User: The target is a bacterial KTSC domain-containing protein: MLLKRVVQLDDNGVEDVIEAIYDSSNLLKTTYLPKQQILYIYFKKGVVYSYYNVDKAVYTEFETAESQGTYHNKNFKNNNKYPYSKEFKMLNFEIQNINEEIEEALKNKLSQSNNG

The starting binder is a nanobody, numbered sequentially: QVQLVESGGGSVQAGGSLRLSCAASGSISSIRVYGWFRQAPGKEREGVAALSTEKGRTYYANSVKGRFTVSLDNAKNTVYLQMNSLKPEDTALYYCAAIRRFFSVVLQPIFYKYWGQGTQVTVSA

Where does it sit?

Expert: Its CDR3 lies across target strands bearing Q8, D16, K29, T31, Y40 and F88, and against the helix bearing F93 and E94, which CDR2 also reaches. All structures and effects here come from prediction, with no binding measured. Each step is compared with the reference, the best design so far.

User: What do Y59T in CDR2 and R101N in CDR3 do to the binder?

Expert: Predicted affinity decreases. In the reference, Y59 rests on target F93, while R101 lies against target Q8 and forms a salt bridge with D16. The variant gives up both ring and charge and has no reliable pose, so either loss could matter.

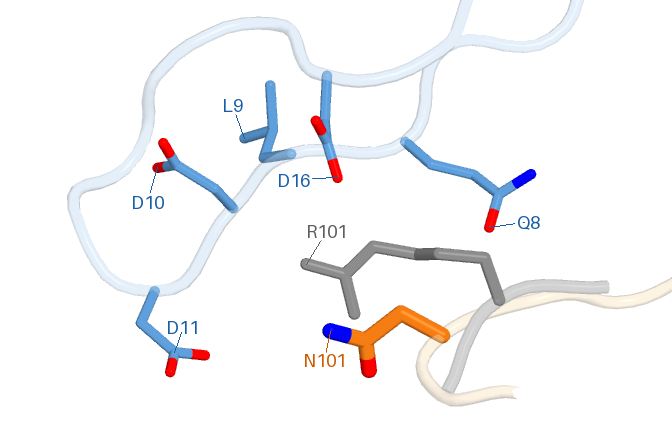
R101N, laid onto the earlier design's pose near target Q8 and D16, with the old side chain gray, the new one orange and target residues blue. Only one of the repeated predictions is pictured each time, with dashes for its possible hydrogen bonds; the text follows the consensus of the predictions, so the two can differ.

User: What about V105T and V106P in CDR3?

Expert: Predicted affinity increases, and the pair becomes the reference. T105 keeps valine's contacts with target M90 and E94 but trades Y42 for F88. V106 only grazed target E94, whereas P106 sits against both F93 and E94. Elsewhere, F103 leaves target V17 and I110 leaves F88. Proline may steady the loop, though neither change is tested alone.

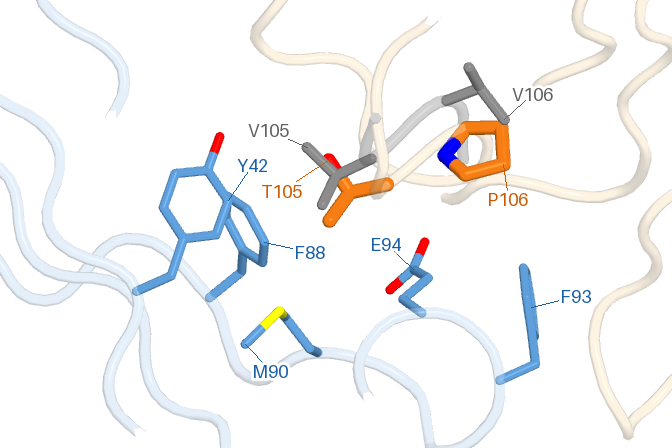
V105T and V106P beside target Y42, F88, M90, F93 and E94.

User: And Q108D with I110K, further along that loop?

Expert: They bring a large decrease in predicted affinity. Q108 touches target F88 and hydrogen-bonds to E94, and I110 leans on target Y40 and E87. The variant cannot be placed with confidence. Aspartate might repel E94, or lysine might suit the aromatic surface poorly.

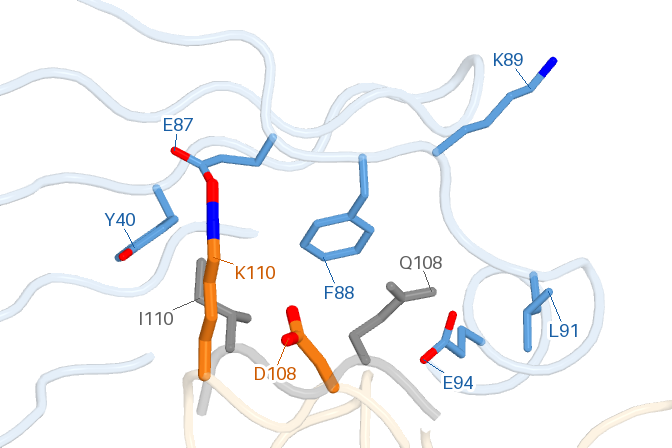
Q108D and I110K near target Y40, E87, F88 and E94.

User: How do S104T and F111H in CDR3 fare?

Expert: Predicted affinity decreases sharply, with no dependable pose. S104 hydrogen-bonds to target K29 and E101 and nestles against I98, while F111 covers target T31 and Y40. Threonine's extra methyl could crowd the first site, or histidine could be too polar for the second.

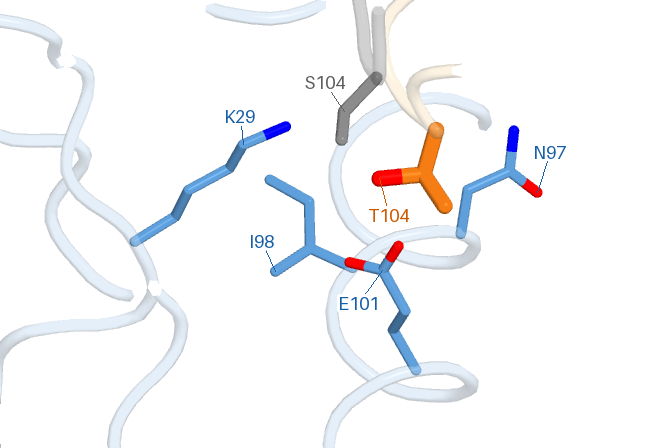
S104T among target K29, N97, I98 and E101.

User: What happens with Y34L in CDR1 and F102Y in CDR3?

Expert: Predicted affinity increases, so both are kept. Position 34 makes no lasting target contact with either residue. F102 only brushed target E19; Y102 also brushes N97 and E101, and Q108 now presses against target E94. The added hydroxyl may suit those polar neighbours, but Y34L could contribute too.

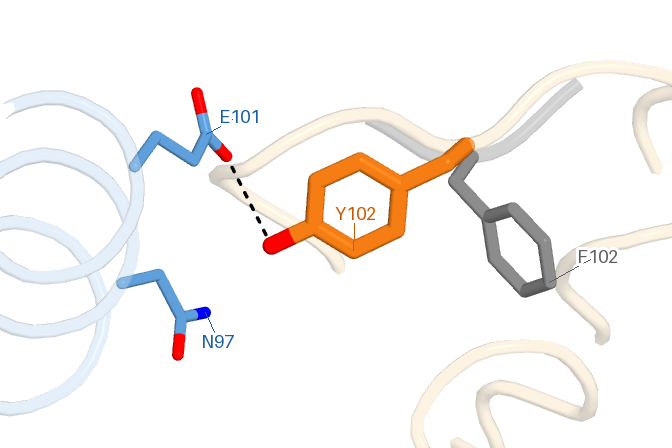
F102Y beside target N97 and E101.

User: What does Y59L do alone?

Expert: Predicted affinity decreases substantially. Leucine still meets target F93, but the binder shifts. R57 loses its salt bridge to target E100, S104 loses its backbone hydrogen bond to target N97, and R101 switches from target E19, its partner in the reference, to D16. New contacts from Y102 to target Q8 and F103 to V17 apparently fail to compensate.

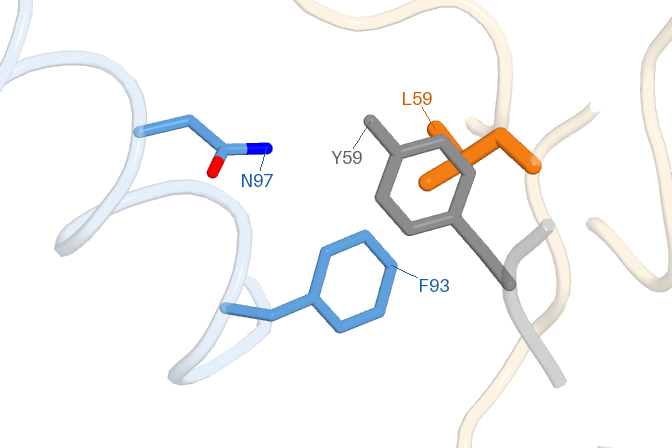
Y59L next to target F93 and N97.

User: What if R57M in CDR2 accompanies F111H?

Expert: The decrease in predicted affinity is large, and the pose is uncertain. Methionine cannot reproduce R57's salt bridge with target E100, and histidine replaces the nonpolar ring over target T31 and Y40. F111H is common to this step and an earlier one, which casts suspicion without isolating it.

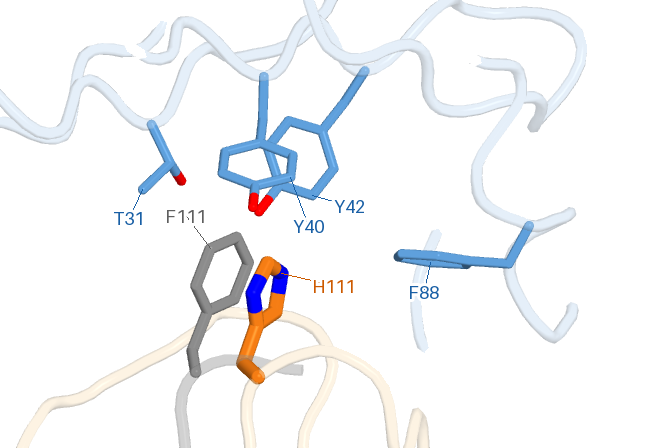
F111H near target T31, Y40, Y42 and F88.

User: How about Y59L, R101I and S104K together?

Expert: Predicted affinity decreases steeply, and no convincing pose emerges. Y59L, on target F93, is already costly alone. Isoleucine also removes the charge that R101 pairs with target E19, and lysine puts a long, positive side chain where serine bonds to the likewise positive target K29. Their separate effects are unknown.

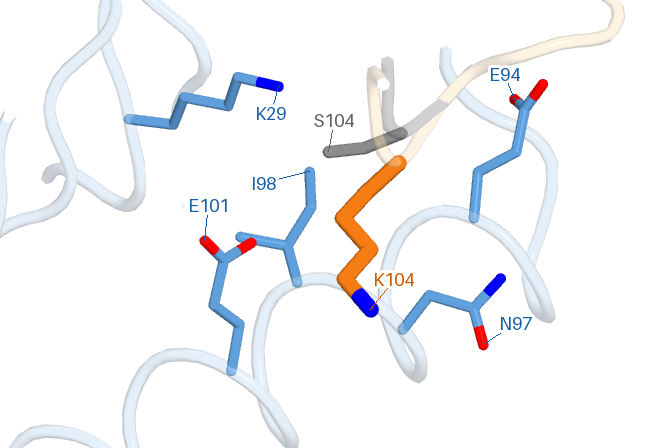
S104K among target K29, E94, N97, I98 and E101.

User: And P106I in CDR3?

Expert: It decreases predicted affinity. Proline lies against target F93 and E94; isoleucine keeps F93 but swaps the E94 packing for a backbone hydrogen bond, while T105 picks up target Y42. Proline's compact, rigid ring may fit this helix better than a branched side chain.

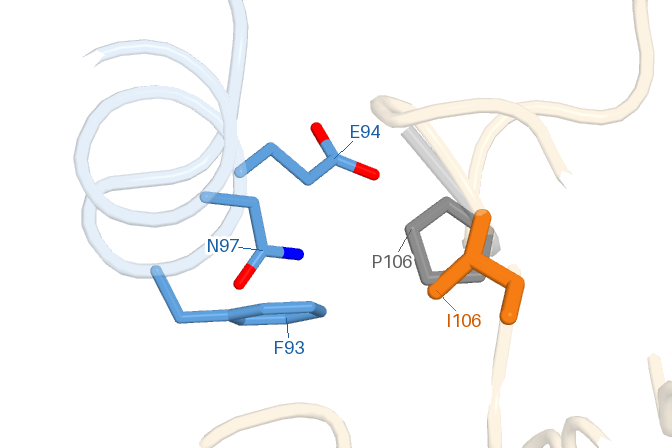
P106I against target F93, E94 and N97.

User: What comes of L107Y and F111P, both in CDR3?

Expert: Predicted affinity decreases markedly, leaving no trustworthy pose. L107 tucks against target L91 and F93, with its backbone bonded to E94. Tyrosine may be too bulky there, while proline at 111 removes the aromatic ring from target T31 and Y40 and could distort the loop.

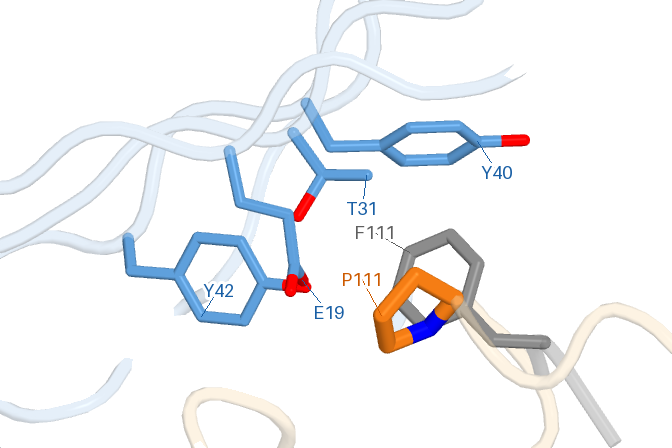
F111P near target E19, T31, Y40 and Y42.

User: What about F111I by itself?

Expert: That gives a large decrease in predicted affinity. Isoleucine loses target T31 and Y40 and only skims E19 and Y42. Despite new packing on target V6 and N97, R101's salt bridge to target E19, S104's bond to E101 and T105's contact with F88 disappear. Being hydrophobic seems insufficient: the flat ring probably helps seat the whole loop.

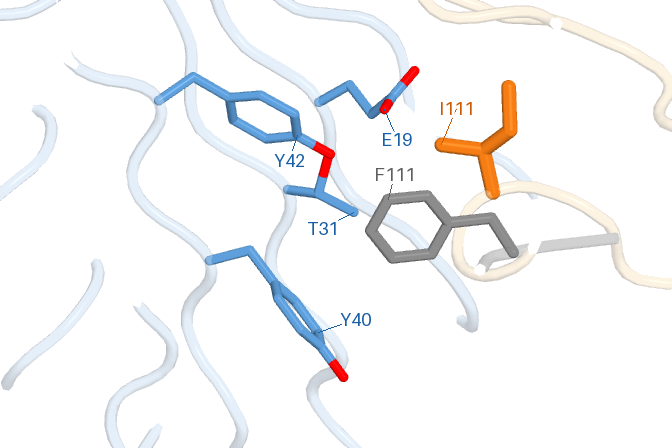
F111I near target E19, T31, Y40 and Y42.

User: How do R57K and F111M compare?

Expert: Predicted affinity decreases greatly. Lysine keeps the positive charge but loses arginine's salt bridge with target E100. Methionine still contacts target T31 and Y40, and R101 adds packing on target E19. The lost bridge, the lost ring or both could be responsible.

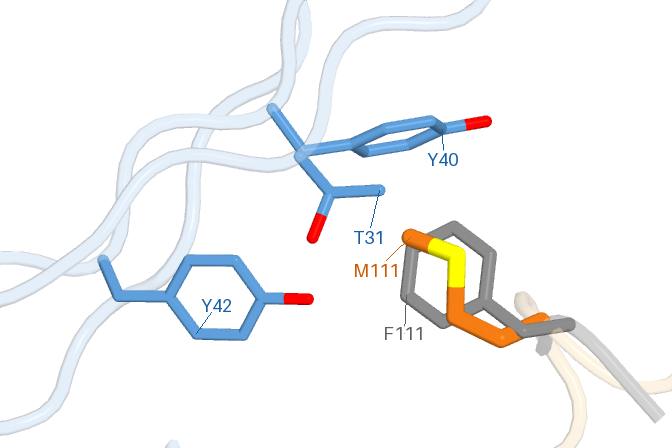
F111M beside target T31, Y40 and Y42.

User: What does Y59S do?

Expert: Predicted affinity decreases, though less than with leucine. Serine still touches target F93, but R57 moves from target E100 to N97, R101 moves from target E19 to D16 and the L9 backbone, and S104 loses its bond to N97. Small polar and larger nonpolar replacements both disturb this network, suggesting that tyrosine's shape positions the binder.

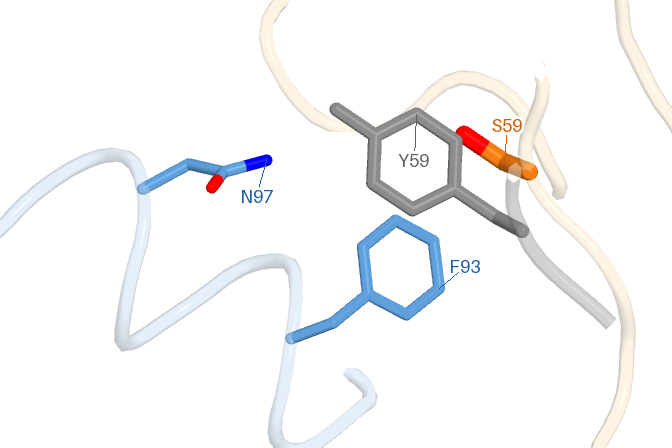
Y59S next to target F93 and N97.

User: And S52D in CDR2?

Expert: Predicted affinity increases, making this the new reference. Neither serine nor aspartate holds a steady contact with the target. Y102 now settles against target E101, so the effect may be indirect, but the contacts do not show how.

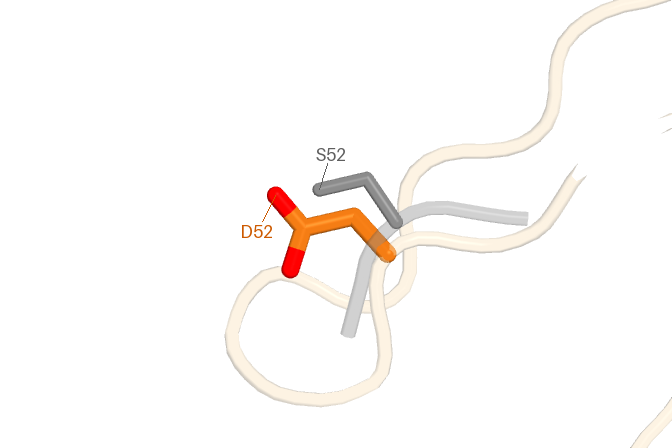
S52D, with no target residue close enough to be drawn.

User: What about V33I in CDR1, T53I in CDR2 and F103I in CDR3?

Expert: Together they increase predicted affinity and are carried forward. None of these positions consistently touches the target, before or after, although I110 regains target F88. The isoleucines might adjust how the loops fold, but no single change can take the credit.

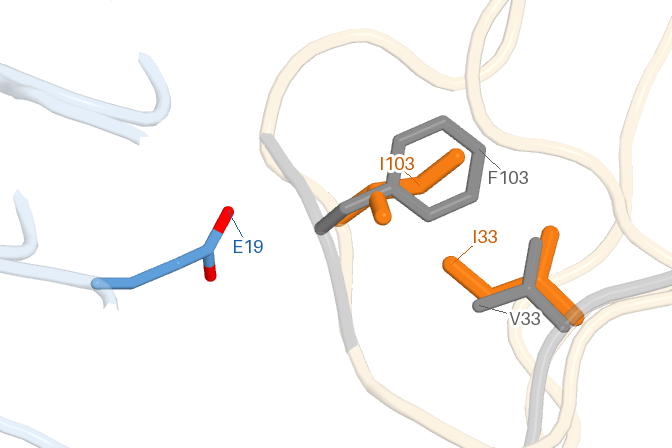
F103I and V33I, shown with target E19.

User: What does K113N in CDR3 do?

Expert: Predicted affinity is essentially unchanged, and the reference stays. Lysine only glances off target D16, and asparagine makes no regular contact, so that charge seems to add little.

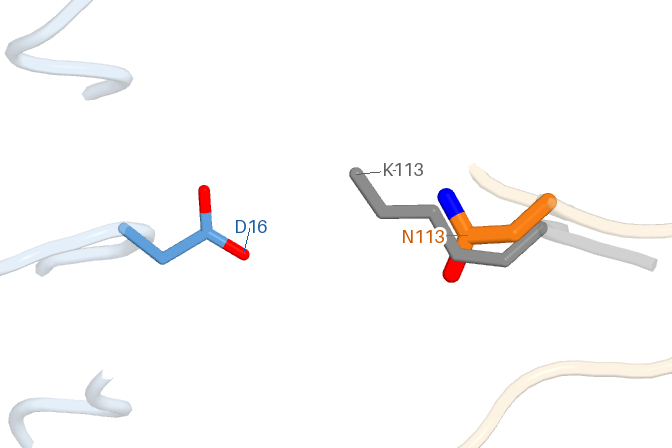
K113N near target D16.

User: Which design comes out best overall?

Expert: The one carrying V33I, Y34L, S52D, T53I, F102Y, F103I, V105T and V106P. Its modelled interface is confident, and its predicted affinity is far above that of the start.

Its sequence is: QVQLVESGGGSVQAGGSLRLSCAASGSISSIRILGWFRQAPGKEREGVAALDIEKGRTYYANSVKGRFTVSLDNAKNTVYLQMNSLKPEDTALYYCAAIRRYISTPLQPIFYKYWGQGTQVTVSA

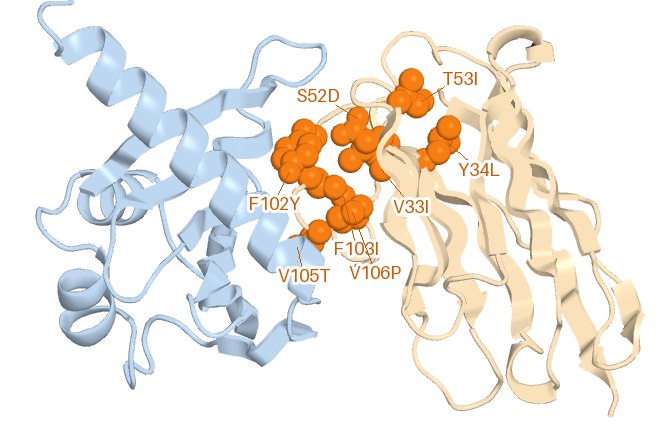
The whole final complex, with the target pale blue, the binder pale orange and side chains that differ from the start as orange spheres.

User: So what does this target want from a binder?

Expert: The predictions favor aromatic rings at binder positions 59 and 111, with tyrosine on target F93 and phenylalanine over target T31 and Y40, and proline at 106 against target F93 and E94. Single changes support each of these. Binder T105, L107, Q108 and I110 extend the packing over target Y40, F88, M90 and L91, with hydrogen bonds from L107 and Q108 to E94.

Around that patch, the favored design pairs binder R57 and R101 with target E100 and E19, fits a small serine at 104 between target K29 and E101, and bonds Y102 to target E101. These preferences are less certain because they rest on combined changes. Aspartate at binder 52 is also favored, without direct contact.

The predictions argue against replacing the rings at 59 and 111, even with hydrophobic side chains, or the proline at 106 with isoleucine. More tentatively, they disfavor removing either arginine, enlarging 104 or 107, and adding charges at 108 and 110.